# Mutations in a minibinder against a tick E3 ubiquitin-protein ligase

Target, an E3 ubiquitin-protein ligase sequence from *Rhipicephalus sanguineus*: MASFPLSGKEHHEEHCSFGPCRGVLGSEACKWTGPREELVDHIVRAHPFVPRFRGNTTTFMPTHFDRHENFSWHAVVTCLGRDFIVVMKKSGRAPGFSKISSAVAVVGSPEEERKYDYQLRLCGDWHRLTWESNMQGINSLAHCIESGECLQFDVSSAQHLLNGGDLVVELTIYAA

Starting binder, 73 residues: MSLKEAVDEAEKLLKKLEKVDPKDILDNENYQQAQYLAVKVYYKKDEAKDDPELMEKIERVDDLYIKVVARIN

A model of the two together, with the target as the first chain:
């Protein structure tokens, strides 16, 4: 049972929502709050199916892109002595008007945001799409998705970005 | 790769990872593929709802993956 609000001396909360689900599974989305430095420990204990990667360059294949429902997919990437959260979200109201958005955030203080850049790259059989950006803070990640300050493309375009039938994403994180 | 093939391959790789020192799991050459397949199998589980034998294998893979991930240091 989720608890809100927490009371105490000093309270550092970061609201999160994890899980690929919507509908029934979405109602079970994570409502964890706590200090940002505990976020990854929470993810690994409570969400073992959120994939984890280590390395400055990581390749992954989000598993939900081919379903018609809206979804949010997450991953944890560890490199450069820090943890990073990748989000990929499919959103939209109607078939043909859905989009896929993705961004990366560092789990750390606002000063850490300025220390990193990232590149998300989709190299399909015929076409490529690349997004490069400064790192986002974990509290800014949802806003970046909503505002379009992220990698973004229509679901209809996704078929042109497939590699062997999968949406293959290459993430590179580097010092700015 | 079919769901059944993904399940069999995931189990094979996860069994190898059970023998890996917890501090080496994330860097093990089999980890990324095992993780990919286990996560894929987990989210495609509904495709096996009418195949009890495959469902049993999937549940075994899920449990094995959780055990392996819990060991990561």
């Amino acid at each position: 049972m989720a608890s809100f609000p927490l009371s105490g001396k000093e309270h550092h909360e970061e609201h999160c929502s994890f899980g690929p689900c919507r509908g029934v599974l979405g109602s079970e989305a994570c409502k964890w709050t706590g200090p940002r430095e505990e976020l990854v420990d929470h993810i690994v204990r409570a969400h073992p199916f959120v994939p984890r990667f280590r390395g400055n360059t990581t390749t992954f294949m989000p598993t939900h892109f081919d379903r018609h429902e809206n979804f949010s997919w997450h991953a944890v990437v560890t490199c450069l002595g820090r943890d990073f959260i990748v989000v990929m979200k499919k959103s939209g109201r109607a078939p043909g008007f859905s989009k896929i958005s993705s961004a990366v955030a560092v789990v750390g203080s606002p000063e850490e945001e300025r220390k990193y850049d990232y590149q998300l790259r989709l190299c399909g059989d015929w076409h490529r799409l690349t997004w490069e950006s400064n790192m986002q803070g974990i509290n800014s990640l949802a806003h970046c998705i909503e505002s379009g300050e992220c990698l973004q493309f229509d679901v209809s375009s996704a078929q042109h970005l497939l590699n062997g039938g999968d949406l293959v994403v290459e993430l590179t994180i580097y010092a700015a | 790769m079919s769901l059944k093939e993904a399940v069999d391959e995931a189990e094979k790789l996860l069994k190898k990872l059970e023998k890996v020192d917890p501090k080496d799991i994330l860097d093990n050459e089999n980890y990324q593929q095992a993780q990919y397949l286990a996560v894929k199998v987990y989210y495609k589980k509904d495709e096996a709802k009418d195949d009890p034998e495959l469902m049993e294998k999937i549940e075994r893979v899920d449990d094995l993956y959780i055990k392996v991930v819990a060991r990561i240091n």

The site consists mainly of target loops and a short strand. The binder's third and fourth helices gather around the target's Pro48 and Phe49, and the third also runs past Pro51, Arg52, Met61, Thr63 and His64. Two target arginines, Arg54 and Arg67, pair with binder aspartates.

All structures and effects described here are computed, and none has been tested experimentally. Each variant is made from, and compared with, the best design so far, called the baseline. Mutations always refer to the binder.

## Gln35Asn, Tyr43Leu and Asp62Glu

With Gln35Asn, Tyr43Leu and Asp62Glu, predicted affinity falls sharply. In the baseline, Gln35 hydrogen-bonds to the target's Arg52 backbone, Tyr43 lies against its Pro20 and His64, and Asp62 touches its Phe49. A shorter amide or a lost ring could loosen this fit, but the variant cannot be placed reliably, so its contacts are unknown.

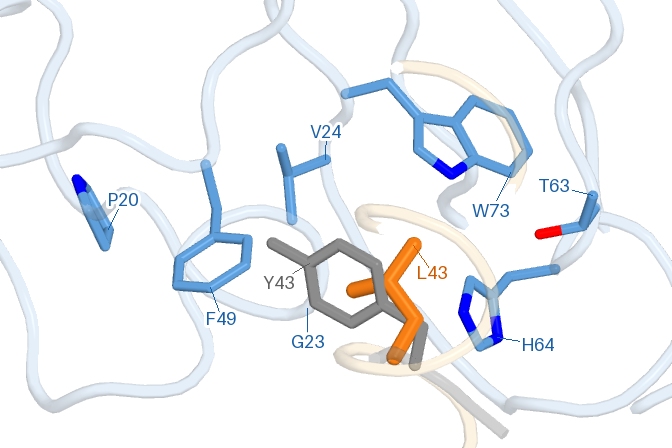
Tyr43Leu near the target's Pro20, Phe49 and His64, with the old side chain gray, the new one orange and target residues blue. In every panel, a dashed line is a polar contact in that particular model; only those that persist from model to model count as bonds in the text.

## Tyr42Ile, Asp62Gln and Ile72Lys

The Tyr42Ile, Asp62Gln and Ile72Lys form is predicted to grip the target far less tightly. Tyr42 and Asp62 both rest on the target's Phe49 in the baseline, while Ile72 grazes its Arg52. No dependable arrangement emerges, although losing an aromatic neighbor of Phe49 is a plausible cost.

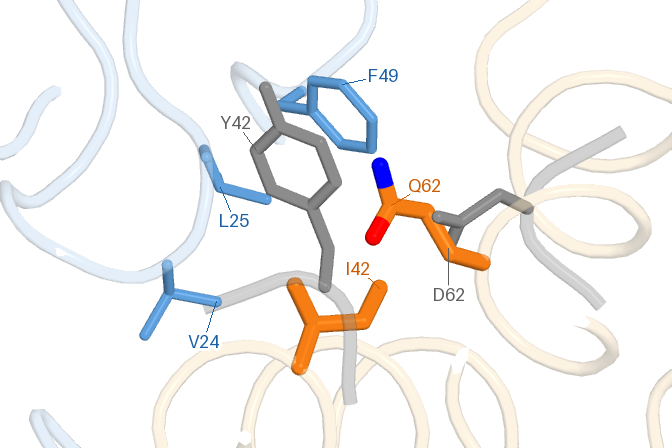
Tyr42Ile and Asp62Gln with the target's Val24, Leu25 and Phe49.

## Asp27Glu, Glu47Ala and Tyr65Val

The model estimates that Asp27Glu, Glu47Ala and Tyr65Val greatly diminish binding. The position of the binder becomes uncertain. Glutamate preserves the charge that pairs with the target's Arg54, and Glu47 only skims its Arg67. Valine, however, cannot reproduce Tyr65, whose ring meets the target's Phe49 and which hydrogen-bonds to the Pro48 backbone.

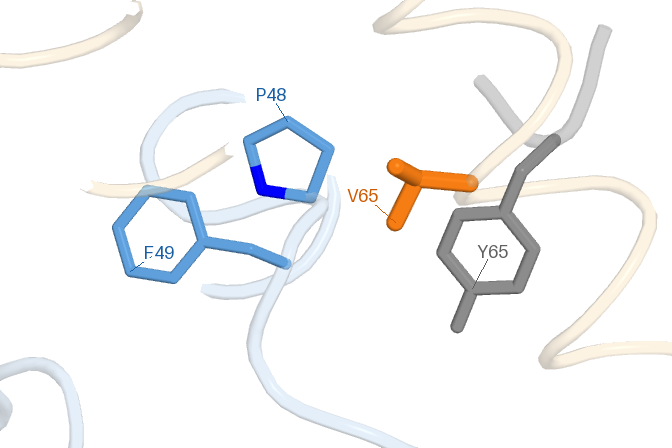
Tyr65Val with the target's Pro48 and Phe49.

## Tyr31Glu and Tyr42Ser

For Tyr31Glu with Tyr42Ser, the predicted binding outcome is a large loss. Tyr31 only brushes the target's Arg52, whereas Tyr42 covers part of its Phe49. Small, polar serine probably leaves that ring exposed, though the modelled complex is too uncertain to show this.

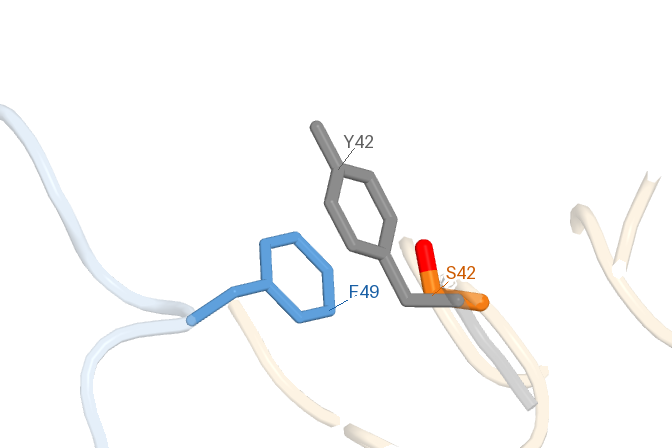
Tyr42Ser by the target's Phe49, with the variant superimposed on the earlier design's pose.

## Asp46Trp, Ile66Val and Ile72Tyr

Judged against the baseline, Asp46Trp, Ile66Val and Ile72Tyr confer much weaker predicted binding. Tryptophan gives up the salt bridge from Asp46 to the target's Arg67 and finds no lasting partner. Val66 still meets the target's Pro48 and Phe49, and Tyr72 reaches its Val44 and Arg52. The binder's Val69 and Asn73 also gain contacts, but these peripheral additions apparently do not compensate.

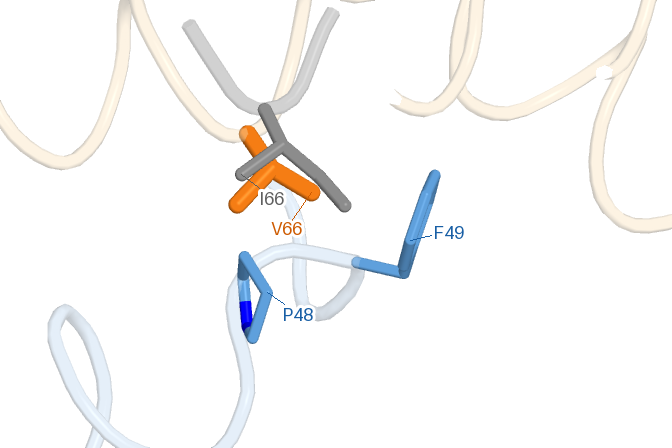
Ile66Val with the target's Pro48 and Phe49.

## Ala38Tyr and Ile66Thr

When Ala38Tyr and Ile66Thr are introduced, computed affinity drops steeply. Ala38 sits at the edge of the target's Phe49, where tyrosine may be too bulky. Threonine brings a hydroxyl to the nonpolar Pro48 and Phe49 patch covered by Ile66. Both explanations remain inferences, as no trustworthy placement is found.

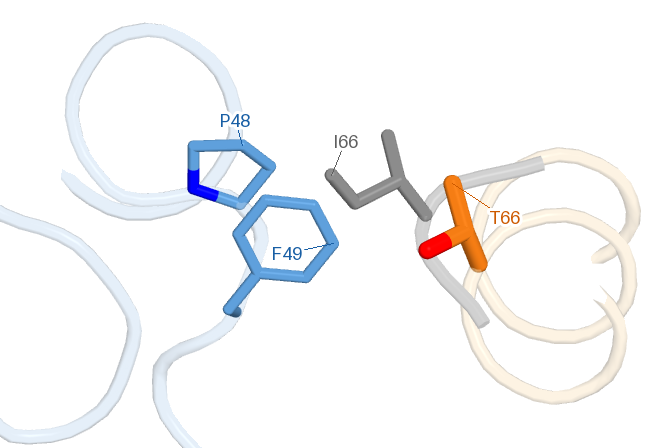
Ile66Thr with the target's Pro48 and Phe49.

## Leu26Ala, Tyr31Phe and Glu47Thr

The binder bearing Leu26Ala, Tyr31Phe and Glu47Thr is expected to hold the target about as tightly as the baseline. Shortening Leu26 leaves only a glancing contact with the target's Arg54. Positions 31 and 47 remain marginal neighbors of its Arg52 and Arg67. These rim positions appear tolerant, but the mutations are not retained.

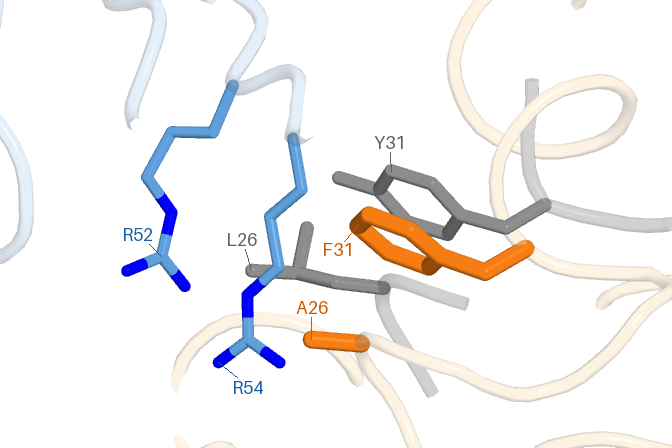
Leu26Ala and Tyr31Phe with the target's Arg52 and Arg54.

## Lys23Glu and Lys44Tyr

By the model's estimate, Lys23Glu and Lys44Tyr boost binding. Lys44 holds a positive charge close to the target's positive Arg67. Tyrosine removes that pairing, lies against the target's His64 and Arg67, and hydrogen-bonds to its Asp66 and Thr63 backbone. Position 23 has no persistent contact in either form, so Tyr44 is the likelier contributor, although it is not tested alone. Both mutations enter the baseline.

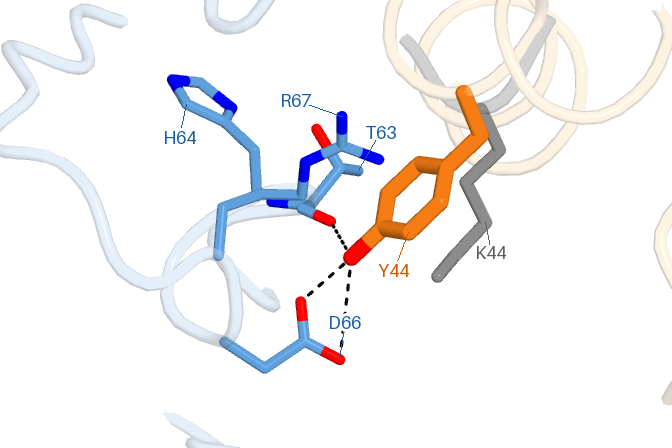
Lys44Tyr with the target's Thr63, His64, Asp66 and Arg67.

## Tyr36Trp, Lys45Glu and Ile66Ala

The computed result of Tyr36Trp, Lys45Glu and Ile66Ala is a heavy loss of binding. Tryptophan may fit poorly where Tyr36 meets the target's Met61 and Thr63, and alanine removes most of the side chain covering its Pro48 and Phe49. Lys45 has no regular partner on the target. Without a credible complex, the new contacts cannot be assessed.

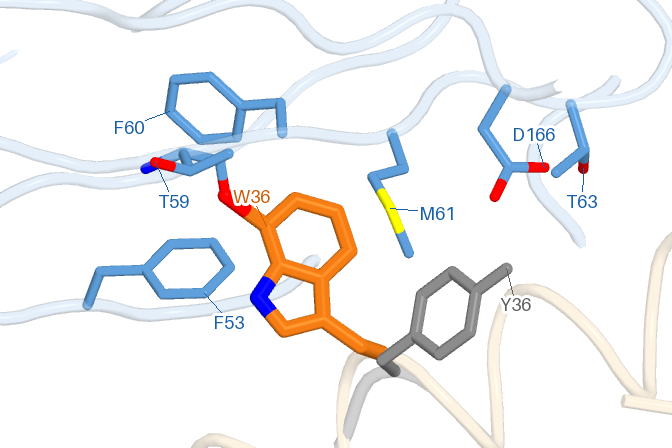
Tyr36Trp with the target's Phe53, Met61, Thr63 and Asp166.

## Gln32Lys, Lys45Met and Tyr65Phe

Relative to the baseline, Gln32Lys, Lys45Met and Tyr65Phe severely reduce predicted binding. Gln32 contacts the target's Phe53, so lysine there may suffer from the flanking Arg52 and Arg54. Phenylalanine lacks the hydroxyl Tyr65 can offer the target's Pro48 backbone, while position 45 has no contact to lose. The variant's placement is unresolved.

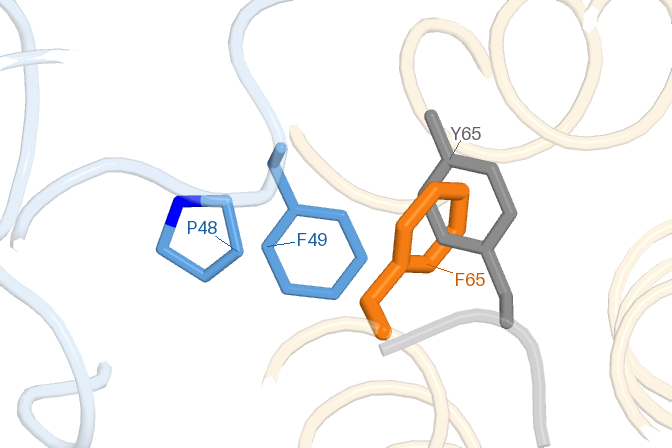
Tyr65Phe with the target's Pro48 and Phe49.

## Asp27Asn and Asp46Tyr

Modified by Asp27Asn and Asp46Tyr, the binder declines in predicted affinity. Neutral Asn27 loses the salt bridge to the target's Arg54. Tyr46 leans on the target's Arg67 but cannot pair with its charge, and the bridge that the binder's Glu47 makes in this baseline also disappears. Both arginines thus lose acidic partners, a likely reason for the decline.

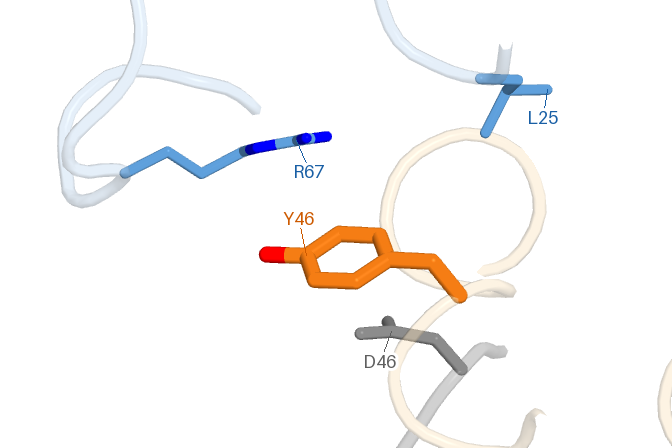
Asp46Tyr with the target's Leu25 and Arg67.

## Tyr36Phe and Ile72Leu

The Tyr36Phe and Ile72Leu form grips the target less tightly in the model. Phe36 keeps the contacts with the target's Met61 and Thr63, Leu72 keeps that with Arg52, and the binder's Val69 gains one with the target's Pro48. The contacts do not explain this result.

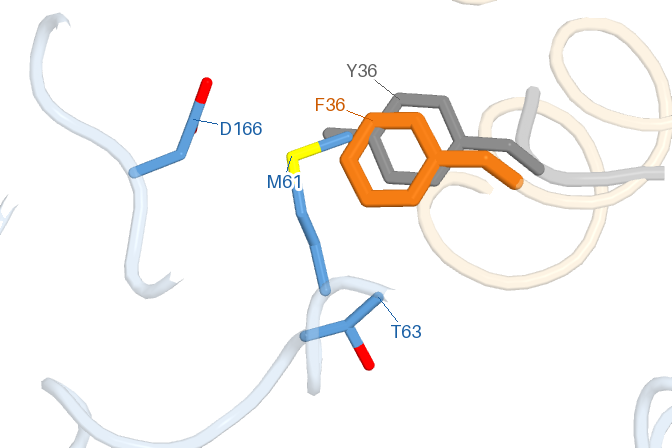
Tyr36Phe with the target's Met61, Thr63 and Asp166.

## Leu26Lys, Asp27Glu and Tyr65Phe

The model indicates that Leu26Lys, Asp27Glu and Tyr65Phe weaken binding drastically. Lys26 puts a like charge beside the target's Arg54, which Glu27 now scarcely reaches. Phe65 stays on the target's Phe49 but loses the hydrogen bond to Pro48. The binder's Tyr44 also parts from the target's His64 and Asp66, suggesting a disturbance across the interface.

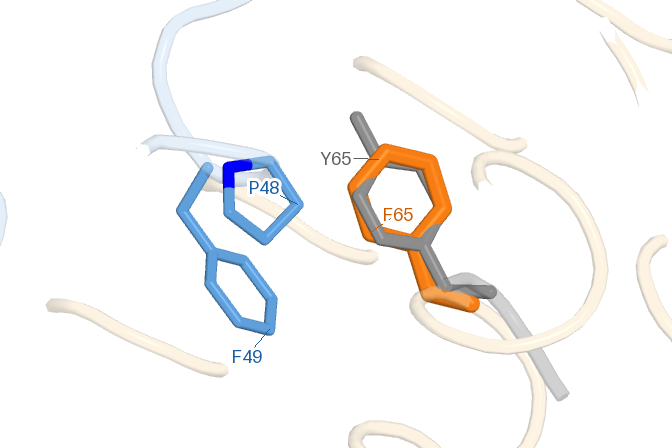
Tyr65Phe beside the target's Pro48 and Phe49.

## Leu26Glu and Asp27Trp

For Leu26Glu and Asp27Trp, the expected binding outcome is a major loss. Neither new residue keeps hold of the target, so both the packing and the salt bridge at its Arg54 vanish. Moving the negative charge one position along the helix apparently fails to replace Asp27, at least beside a bulky tryptophan.

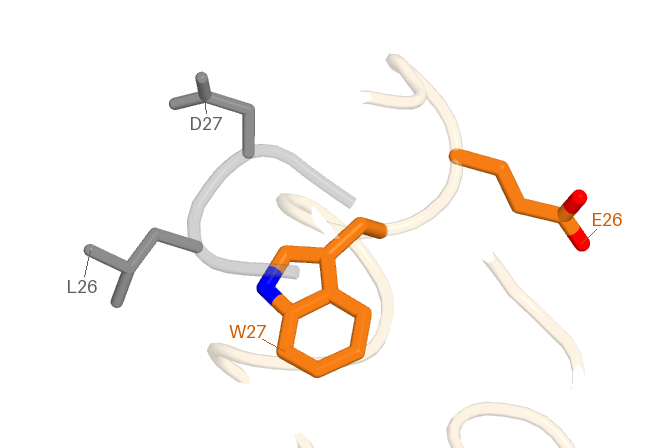
Leu26Glu and Asp27Trp, with the old binder superimposed on the new pose.

## Ile25Leu, Glu47Asp and Ile72Met

Compared with the baseline, Ile25Leu, Glu47Asp and Ile72Met confer improved predicted binding. Asp47 preserves the salt bridge to the target's Arg67, Met72 eases away from its Arg52, and position 25 still makes no stable contact. Elsewhere, the binder's Leu26 gains the target's Arg52 and Tyr43 gains its Trp73, while Gln32 leaves Phe53 and Asp46 loses its bridge. A subtle reseating may be responsible, but no single mutation can be credited. All three are carried forward.

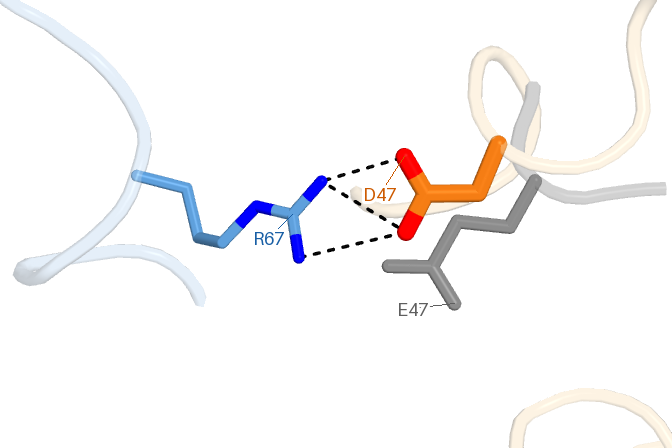
Glu47Asp with the target's Arg67.

## Asp27Glu and Tyr42Lys

With Asp27Glu and Tyr42Lys in place, modelled affinity falls. Glu27 retains the salt bridge to the target's Arg54. Lys42 still touches the target's Phe49 but loses the Pro20 contact that Tyr42 makes in this baseline, and the binder's Tyr43 separates from the target's Trp73. A flexible, charged chain probably fills this space less well than a ring.

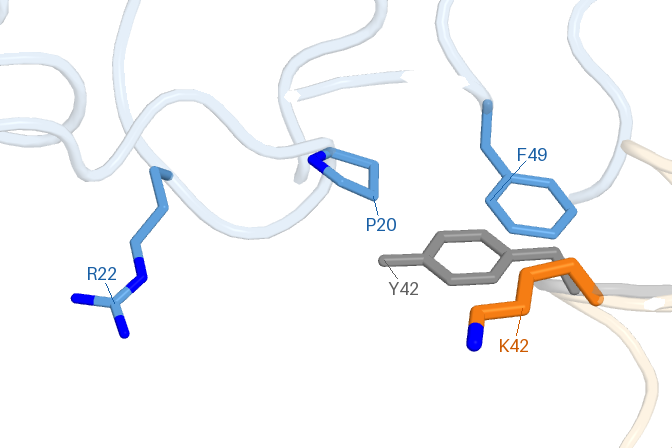
Tyr42Lys with the target's Pro20, Arg22 and Phe49.

## The final design and the target's preferences

The best design combines Lys23Glu, Ile25Leu, Lys44Tyr, Glu47Asp and Ile72Met. It is predicted to bind far better than the starting binder, with a confidently modelled interface.

Final binder: MSLKEAVDEAEKLLKKLEKVDPEDLLDNENYQQAQYLAVKVYYYKDDAKDDPELMEKIERVDDLYIKVVARMN

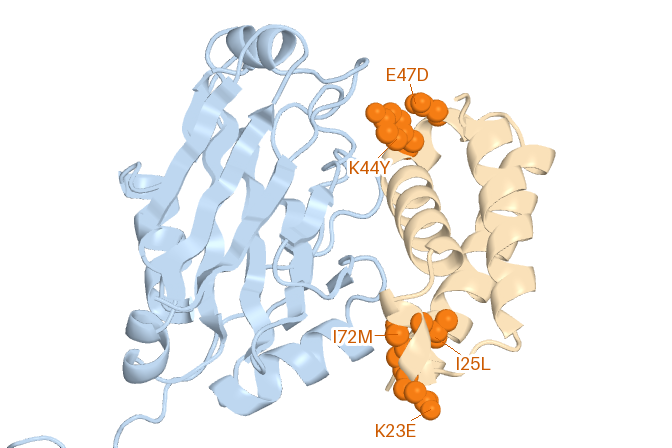
The whole final complex, with the target pale blue, the binder pale orange and side chains that differ from the start as orange spheres.

Because the mutations come in groups, preferences at single positions are inferences. The predictions favor nonpolar cover for the target's Pro48 and Phe49, supplied by the binder's Val39, Tyr42, Tyr65 and Ile66, with Tyr65 also hydrogen-bonding to the backbone. They favor tyrosines at binder positions 36, 43 and 44 along the target's Met61 to Arg67 loop, and Gln35 reaching the Arg52 backbone. The target's Arg54 and Arg67 each suit an acidic partner, here Asp27 and Asp47.

The predictions disfavor lysines facing those arginines, shrinking Ile66, and replacing the interface tyrosines, even with phenylalanine at 36 or 65. Rim positions 26, 31 and 72 allow some variation, but added contact there is no guarantee of stronger predicted binding.